Biochemist: The target is the DNA/RNA-binding protein Alba from Candidatus Woesearchaeota.

Target sequence: MQGNLFVGTKPVMNYVTGLVMQLTTKGATTVTVKARGKFISKAVDIAEVATKRFLQGQAKISDITTNSESFKNADGKDVTVSTITITVSKI

Starting antibody Fv: VH: QVQLVQSGAEVKKPGASVKVSCKASGYNAFNYDMEWVRQAPRQGLEWMGEIGHNPRNTRLNQKFKDRVTMTRDTSTSTVYMELSSLRSEDTAVYYCARDMLIMPFDYWGQGTLVTVSS VL: DIVMTQTPLSLSVTPGQPASISCRSSQSFDYLDITENIYWYLHKPGQPPQLLIYETKYRYSGVPDRFSGSGSGTDFTLKISRVEAEDVGVYYCMQDTYVPYTFGGGTKVEIK

Computed backbone of the complex, before any changes:
Amino acid sequence: MQGNLFVGTKPVMNYVTGLVMQLTTKGATTVTVKARGKFISKAVDIAEVATKRFLQGQAKISDITTNSESFKNADGKDVTVSTITITVSKI
Amino acid sequence: QVQLVQSGAEVKKPGASVKVSCKASGYNAFNYDMEWVRQAPRQGLEWMGEIGHNPRNTRLNQKFKDRVTMTRDTSTSTVYMELSSLRSEDTAVYYCARDMLIMPFDYWGQGTLVTVSS
Amino acid sequence: DIVMTQTPLSLSVTPGQPASISCRSSQSFDYLDITENIYWYLHKPGQPPQLLIYETKYRYSGVPDRFSGSGSGTDFTLKISRVEAEDVGVYYCMQDTYVPYTFGGGTKVEIK
Repeated sequence: MQGNLFVGTKPVMNYVTGLVMQLTTKGATTVTVKARGKFISKAVDIAEVATKRFLQGQAKISDITTNSESFKNADGKDVTVSTITITVSKI
Repeated sequence: QVQLVQSGAEVKKPGASVKVSCKASGYNAFNYDMEWVRQAPRQGLEWMGEIGHNPRNTRLNQKFKDRVTMTRDTSTSTVYMELSSLRSEDTAVYYCARDMLIMPFDYWGQGTLVTVSS
Repeated sequence: DIVMTQTPLSLSVTPGQPASISCRSSQSFDYLDITENIYWYLHKPGQPPQLLIYETKYRYSGVPDRFSGSGSGTDFTLKISRVEAEDVGVYYCMQDTYVPYTFGGGTKVEIK
């Protein structure tokens, strides 16, 4: 099983717990931690805390990719944001 | 302008394979995942899988795992989905769709009808 | 697999009247208040599906403000405040929190 974790405004530990639960209780072999803009540094924090503090030796960051996405927001304005996808895999 | 243009309709016999193409333009297609979704007659939408911008990150619906292959051709900005060992229940319209982080499936191809009949 | 159950299966609506579509997931993804994102698509006859609502509640560009999305946990709703003729089609919710990504069974909206 594979999962996604989309980073938003909740506390870091909520996402860390969700990531750990997907990899343990839900039985996912990989989870992608996805974020845009200001949440990019938070996504890195989530992945690092989960792999280094809660899942030592059980999971690792196996891939990191970045991208640039363009869309029209709710006001009709064109915006471009940076994105990150961090793949966390069971060892 | 973002466009996804798919190959034309196919008629196949049971046991054959079909390869549907999806040509992308108006954006850098190889920086985004491409999704495949099908709809059988009088049925809902069914996700088949995705080919990642990193091909190592290809994900498949387990229902099709042994029968679906997804590939890409960077020189033509084209993604392919091949479904093998076709059955009559594989008769459907097959769509490609672009995946964006916050707006998944924001652009869809026009669809490709695949008919499997004896 | 996560099952997305839509109700009703069909709606026949007098033009100008409201419509409401429910989507319920088979499992909550709310662990410690983490909200799953769901998306709404409209599939008009002869056209590919089109994105209406992303991240549960935000309208995609060009979508009229008579469409609104809401919900959390396992229970999500799409509302159309005044149904118009161009709103005819089959509406689908979708989740992308777990693979395989799954769509609801669809709700057909018609004008009566």

Structural biologist: All the structures and outcomes we discuss are computed predictions, not measurements, and real binding may differ.

Biochemist: Numbering sequentially along each chain, what does heavy-chain methionine 100 to histidine do?

Structural biologist: It is predicted to be damaging. This CDR-H3 methionine rests against target Phe71, and with histidine the antibody cannot be placed reliably. A flexible, nonpolar side chain probably suits that aromatic ring better than a rigid, polar one.

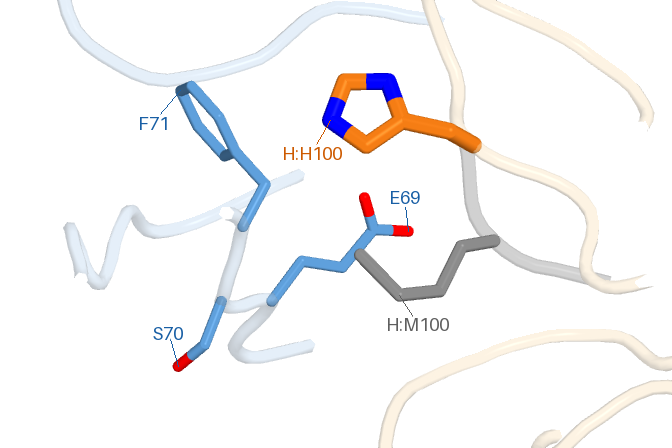
Heavy-chain methionine 100 to histidine near target Glu69 and Phe71, with the old side chain gray, the new one orange and target residues blue. Here and below, any dashes link polar atoms that lie close in one sampled model; the text follows the consensus of the predictions, so the two can differ.

Biochemist: What about light-chain serine 61 to glycine with light-chain valine 99 to tryptophan?

Structural biologist: Computed binding goes down sharply. In the parent sequence, Ser61 in CDR-L2 touches target Lys72, while Val99 in CDR-L3 lies against target Gln2, their backbones hydrogen-bonded. The variant has no dependable pose. Bulky tryptophan might disrupt that pairing, but either mutation could be responsible.

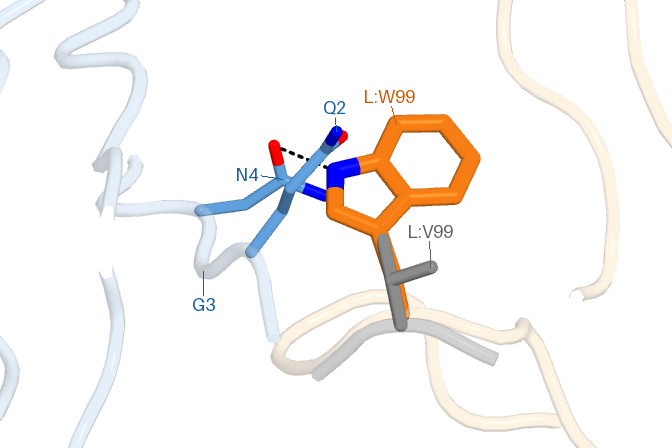
Light-chain valine 99 to tryptophan beside target Gln2, Gly3 and Asn4.

Biochemist: And heavy-chain methionine 103 to aspartate with light-chain tyrosine 31 to tryptophan?

Structural biologist: That variant is far inferior by the score. Heavy-chain Met103 normally contacts target Phe71, and light-chain Tyr31 in CDR-L1 covers target Thr17 and Met21. The new arrangement is uncertain. Putting a charge against phenylalanine could be costly, though the larger tryptophan may also contribute.

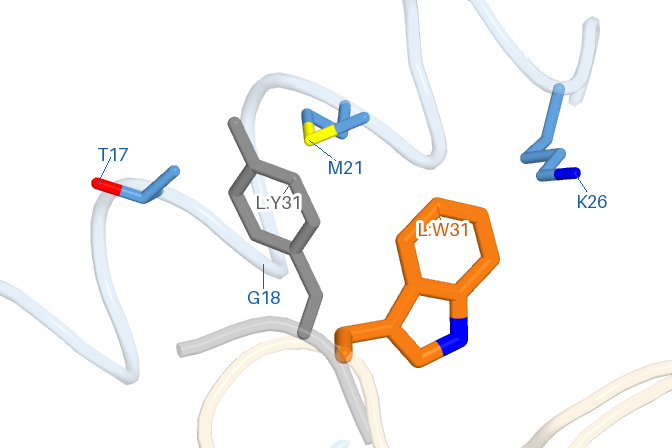
Light-chain tyrosine 31 to tryptophan near target Thr17, Gly18 and Met21.

Biochemist: How does heavy-chain tyrosine 32 to serine fare alongside light-chain threonine 97 to phenylalanine?

Structural biologist: The pair is predicted to be tolerated, without a gain, so neither is kept. Heavy-chain Tyr32 in CDR-H1 leans on target Glu69, whereas serine only grazes target Asn67. Light-chain residue 97 keeps its hydrogen bond to target Asn4, which uses only backbone atoms. Elsewhere, heavy-chain Met100 leaves target Phe71 and light-chain Leu32 reaches target Tyr15, perhaps balancing out.

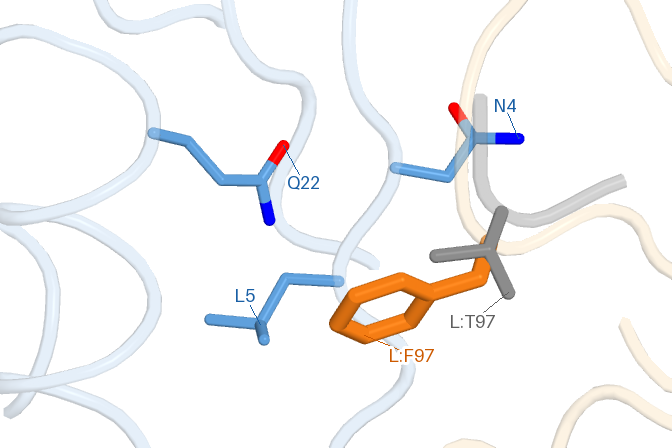
Light-chain threonine 97 to phenylalanine beside target Asn4, Leu5 and Gln22.

Biochemist: Suppose the heavy chain takes both asparagine 31 to tyrosine and asparagine 54 to tryptophan?

Structural biologist: The modelled interaction gets weaker. Heavy-chain Asn31 touches target Asn67 and bonds to it through its backbone, while Asn54 in CDR-H2 scarcely reaches target Asp63. Two large aromatics may be hard to accommodate here, but there is no reliable structure to show it.

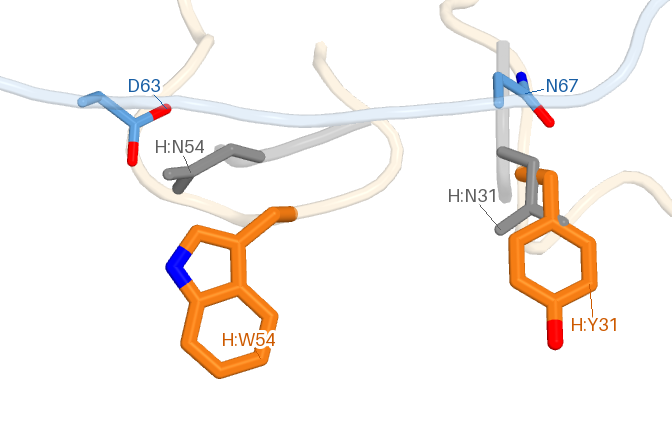
Heavy-chain asparagine 31 to tyrosine and asparagine 54 to tryptophan near target Asp63 and Asn67.

Biochemist: What happens with heavy-chain leucine 101 to glycine and light-chain serine 61 to arginine?

Structural biologist: They are predicted to be very damaging together. Leu101 in CDR-H3 nestles against target strand residues Lys34, Ala35 and Thr83, and its backbone bonds to target Glu69. Glycine would remove that packing and loosen the loop, while arginine would bring positive charge near target Lys72. With the pose unresolved, both explanations are inferences.

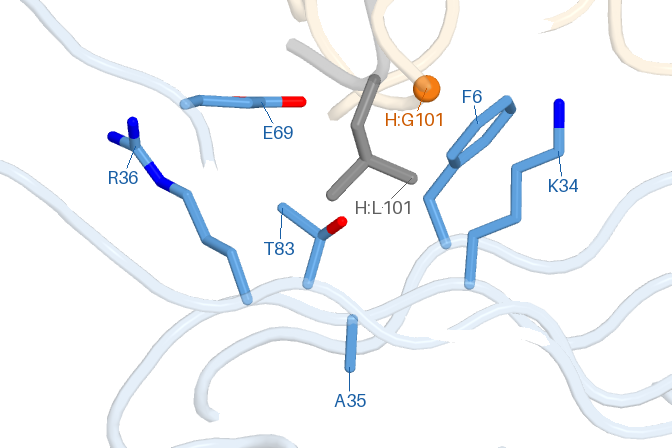
Heavy-chain leucine 101 to glycine among target Lys34, Ala35, Glu69 and Thr83.

Biochemist: And light-chain leucine 32 to isoleucine alone?

Structural biologist: Computed binding holds about level, so the parent sequence stays. This CDR-L1 leucine contacts target Asn14 and Thr17, with a backbone hydrogen bond to Asn14. Isoleucine loses the bond but lies against target Leu5, Asn14, Tyr15 and Gly18, apparently an even trade.

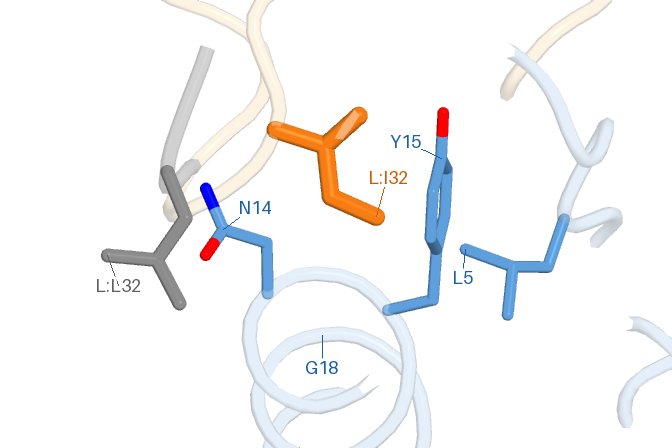
Light-chain leucine 32 to isoleucine near target Leu5, Asn14, Tyr15 and Gly18, with the old binder overlaid on the new pose.

Biochemist: What does heavy-chain leucine 101 to histidine give?

Structural biologist: A much weaker modelled interaction, with no trustworthy placement. Leucine probably fits against the nonpolar parts of target Lys34, Ala35 and Thr83 in a way that a flat, polar ring cannot. Here the loss traces to this position alone.

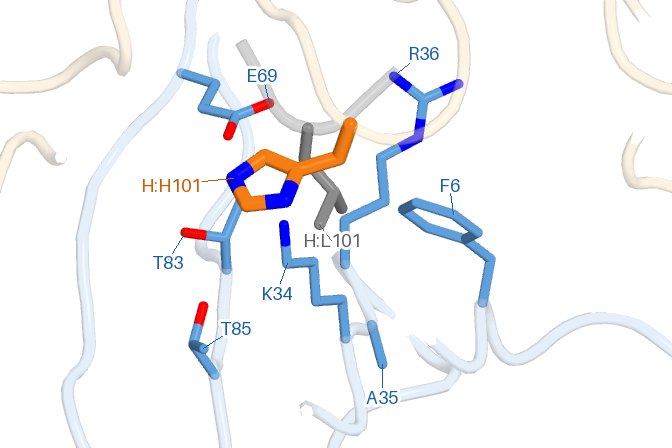
Heavy-chain leucine 101 to histidine among target Phe6, Lys34, Ala35 and Thr83.

Biochemist: How about heavy-chain tyrosine 32 to phenylalanine with light-chain valine 99 to lysine?

Structural biologist: Computed binding goes down steeply. Phenylalanine retains the ring that meets target Glu69 but lacks the hydroxyl, and lysine puts a long, charged chain where valine meets target Gln2. The predicted complex is too uncertain to separate their effects.

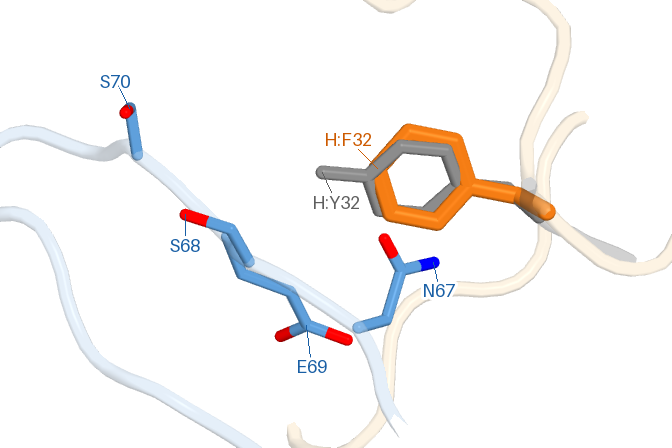
Heavy-chain tyrosine 32 to phenylalanine beside target Asn67, Glu69 and Ser70.

Biochemist: And heavy-chain arginine 59 to leucine with light-chain glutamate 55 to glutamine?

Structural biologist: By the score, this is greatly inferior, and no clear pose emerges. Arg59 in CDR-H2 hydrogen-bonds to target Gln2, Asn4 and Thr32, which a leucine side chain cannot do. Light-chain Glu55 has no steady target contact, so I suspect the arginine's loss, although this pair cannot establish that.

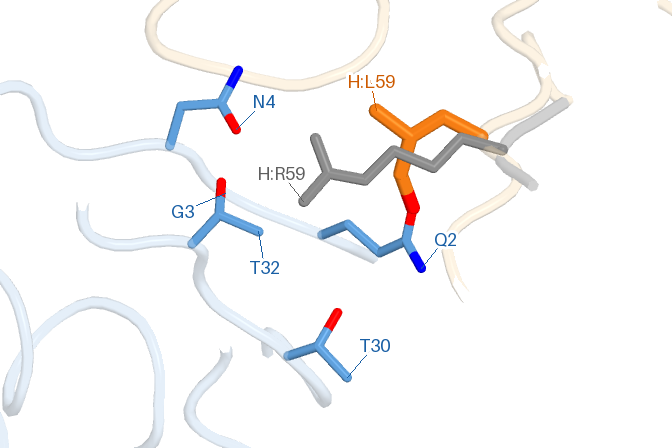
Heavy-chain arginine 59 to leucine near target Gln2, Asn4 and Thr32.

Biochemist: What comes of heavy-chain leucine 101 to serine plus light-chain valine 99 to isoleucine?

Structural biologist: The combination is predicted to be severely damaging. Small, polar serine seems a poor substitute against target Lys34, Ala35 and Thr83. Isoleucine adds only a little bulk by target Gln2, but its share is unknown, as are the new contacts.

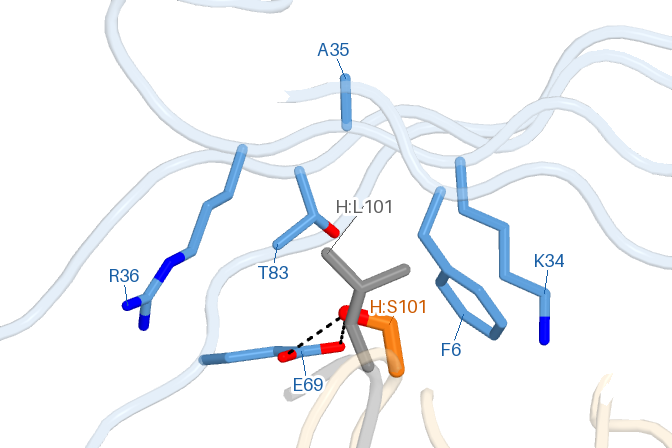
Heavy-chain leucine 101 to serine among target Lys34, Ala35 and Thr83.

Biochemist: What about light-chain tyrosine 31 to leucine?

Structural biologist: The modelled interaction is essentially unchanged, and the parent sequence stands. Tyrosine's packing against target Thr17 and Met21 gives way to glancing contact with target Met21 and Lys26. Its neighbours may compensate: light-chain Leu32 now meets target Met21, and light-chain Asp33 hydrogen-bonds to target Asn14.

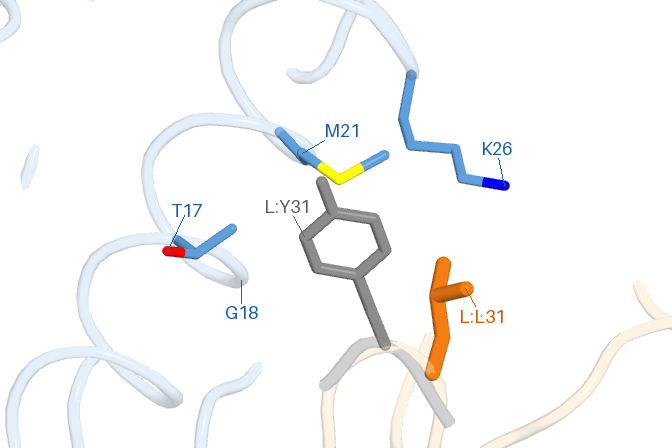
Light-chain tyrosine 31 to leucine near target Thr17, Met21 and Lys26.

Biochemist: And heavy-chain asparagine 57 to tyrosine with light-chain serine 61 to tryptophan?

Structural biologist: Computed binding goes down a long way. Heavy-chain Asn57 only brushes target Asp63 and Thr87, and light-chain Ser61 sits against target Lys72. Either aromatic might crowd its surroundings, but without a settled pose the contacts don't explain the loss.

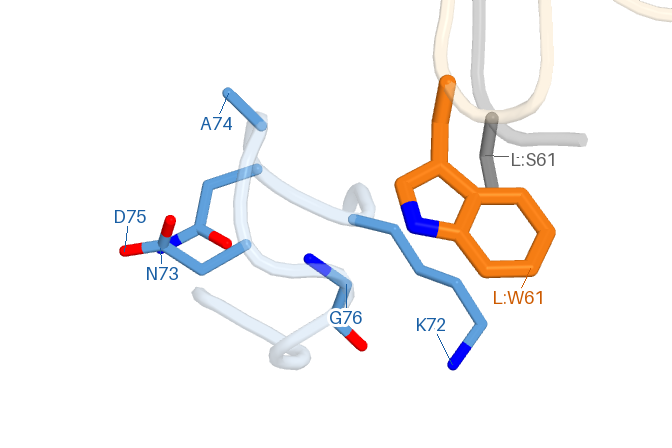
Light-chain serine 61 to tryptophan beside target Lys72 through Gly76.

Biochemist: How does heavy-chain arginine 59 to tryptophan do?

Structural biologist: It is far inferior by the score, and the docking becomes uncertain. Tryptophan probably cannot reproduce arginine's spread of hydrogen bonds to target Gln2, Asn4 and Thr32. Those seem to matter more than relieving the repulsion from nearby target Lys34, which also fits the leucine variant.

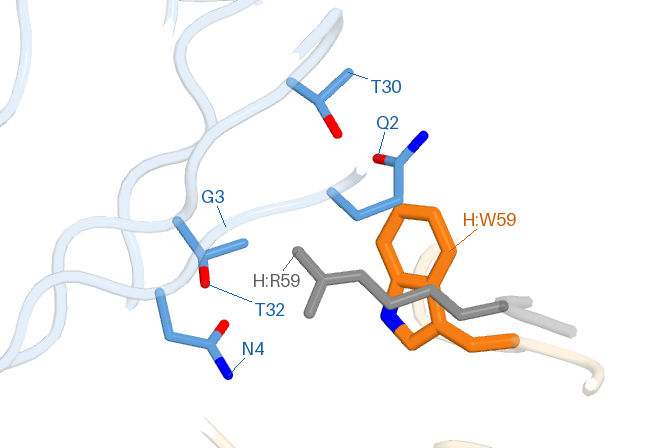
Heavy-chain arginine 59 to tryptophan near target Gln2, Asn4 and Thr32.

Biochemist: What if light-chain tyrosine 31 to leucine comes with light-chain aspartate 96 to asparagine?

Structural biologist: Computed binding goes up greatly, and this variant becomes the parent sequence. Light-chain Leu31 rests on target Met21, without tyrosine's contact to target Thr17. Asn96 in CDR-L3 does what aspartate does, touching target Phe6 and bonding through its backbone to target Asn4, so the contacts don't explain the gain. A neutral amide may be easier to bury beside phenylalanine than a carboxylate. Since Leu31 alone changes little, the comparison points to Asn96, though it may need Leu31 with it.

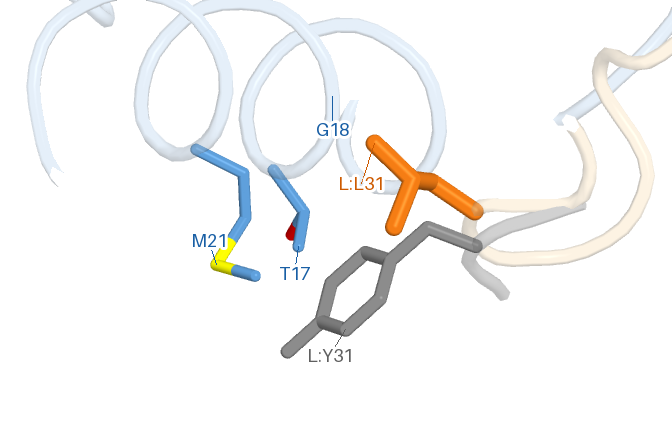
Light-chain tyrosine 31 to leucine beside target Thr17, Gly18 and Met21.

Biochemist: On that parent sequence, what does light-chain valine 99 to threonine do?

Structural biologist: It is predicted to be highly advantageous and is carried forward. Threonine has nearly valine's shape and preserves both the packing and the backbone pairing with target Gln2. Its hydroxyl adds a hydrogen bond to that residue's backbone, a likely source of the gain. Heavy-chain Arg59 also no longer sits close to the like charge of target Lys34.

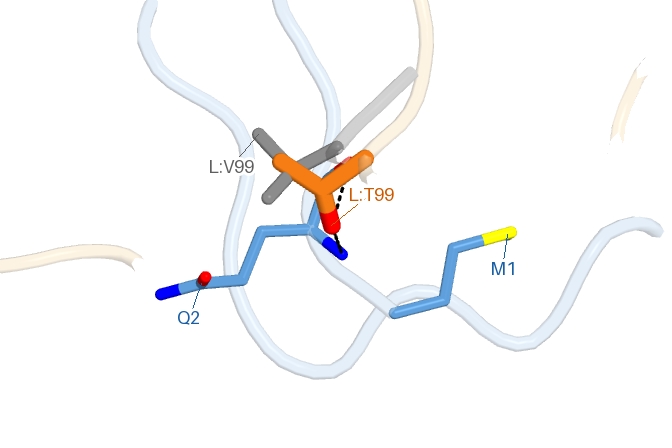
Light-chain valine 99 to threonine beside target Met1 and Gln2.

Biochemist: And heavy-chain leucine 101 to valine?

Structural biologist: The modelled interaction gets weaker, so leucine stays. Valine keeps the backbone bond to target Glu69 and touches target Lys34 and Thr83, but misses Ala35. Elsewhere, heavy-chain His53 meets target Thr65 and light-chain Thr99 gains a bond to target Gln2, while light-chain Gln27 loses its bond to target Lys26 and light-chain Ile34 leaves target Asn14. Together with the glycine, histidine and serine variants, this suggests the site needs leucine's reach as well as its nonpolar character.

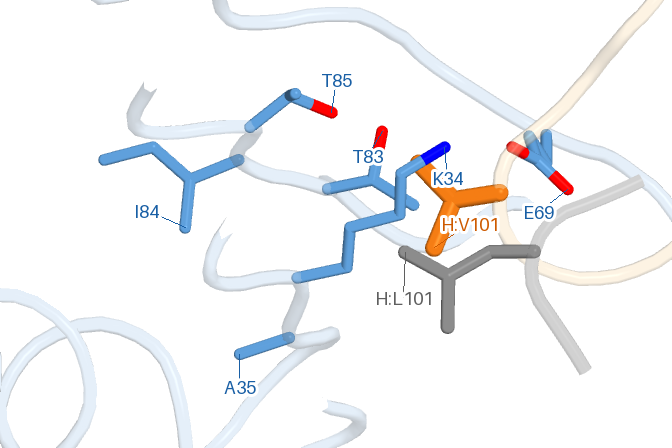
Heavy-chain leucine 101 to valine among target Lys34, Ala35, Glu69 and Thr83.

Biochemist: Which design comes out best overall?

Structural biologist: The one with three light-chain mutations: tyrosine 31 to leucine, aspartate 96 to asparagine and valine 99 to threonine. It is far superior to the start by the score, and its interface is confidently predicted.

Final sequence: VH: QVQLVQSGAEVKKPGASVKVSCKASGYNAFNYDMEWVRQAPRQGLEWMGEIGHNPRNTRLNQKFKDRVTMTRDTSTSTVYMELSSLRSEDTAVYYCARDMLIMPFDYWGQGTLVTVSS VL: DIVMTQTPLSLSVTPGQPASISCRSSQSFDLLDITENIYWYLHKPGQPPQLLIYETKYRYSGVPDRFSGSGSGTDFTLKISRVEAEDVGVYYCMQNTYTPYTFGGGTKVEIK

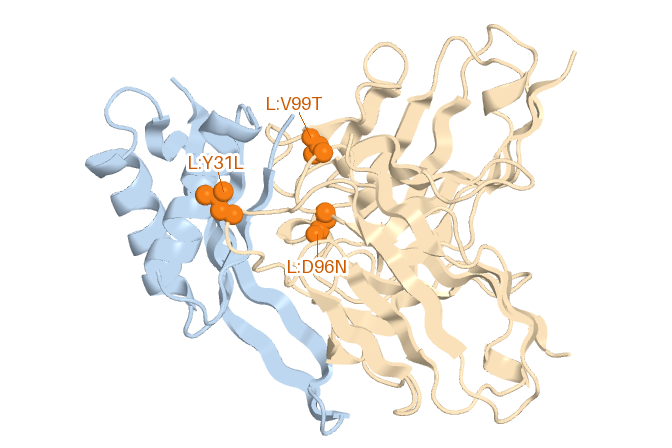
The whole final complex, with the target pale blue, the binder pale orange and side chains that differ from the start as orange spheres.

Biochemist: So what does this target want from a binder?

Structural biologist: The predictions favor a CDR-L3 whose backbone pairs with target Gln2 and Asn4, with a compact hydrogen-bonding threonine at light-chain 99 and, probably, a neutral side chain at light-chain 96 against target Phe6. In the heavy chain, they favor Leu101 reaching target Lys34, Ala35 and Thr83, Arg59 donating hydrogen bonds near the target's N terminus, and nonpolar Met100, perhaps also Met103, against target Phe71. Light-chain 31 and 32, facing the target helix, are more forgiving, accepting leucine and isoleucine respectively.

They disfavor shorter or polar residues at heavy-chain 101, histidine at heavy-chain 100 and hydrophobic replacements for heavy-chain Arg59. Charge at heavy-chain 103, larger residues at light-chain 99, replacing light-chain Ser61 and aromatics at heavy-chain 31, 54 or 57 also look risky, though that evidence comes only from paired mutations.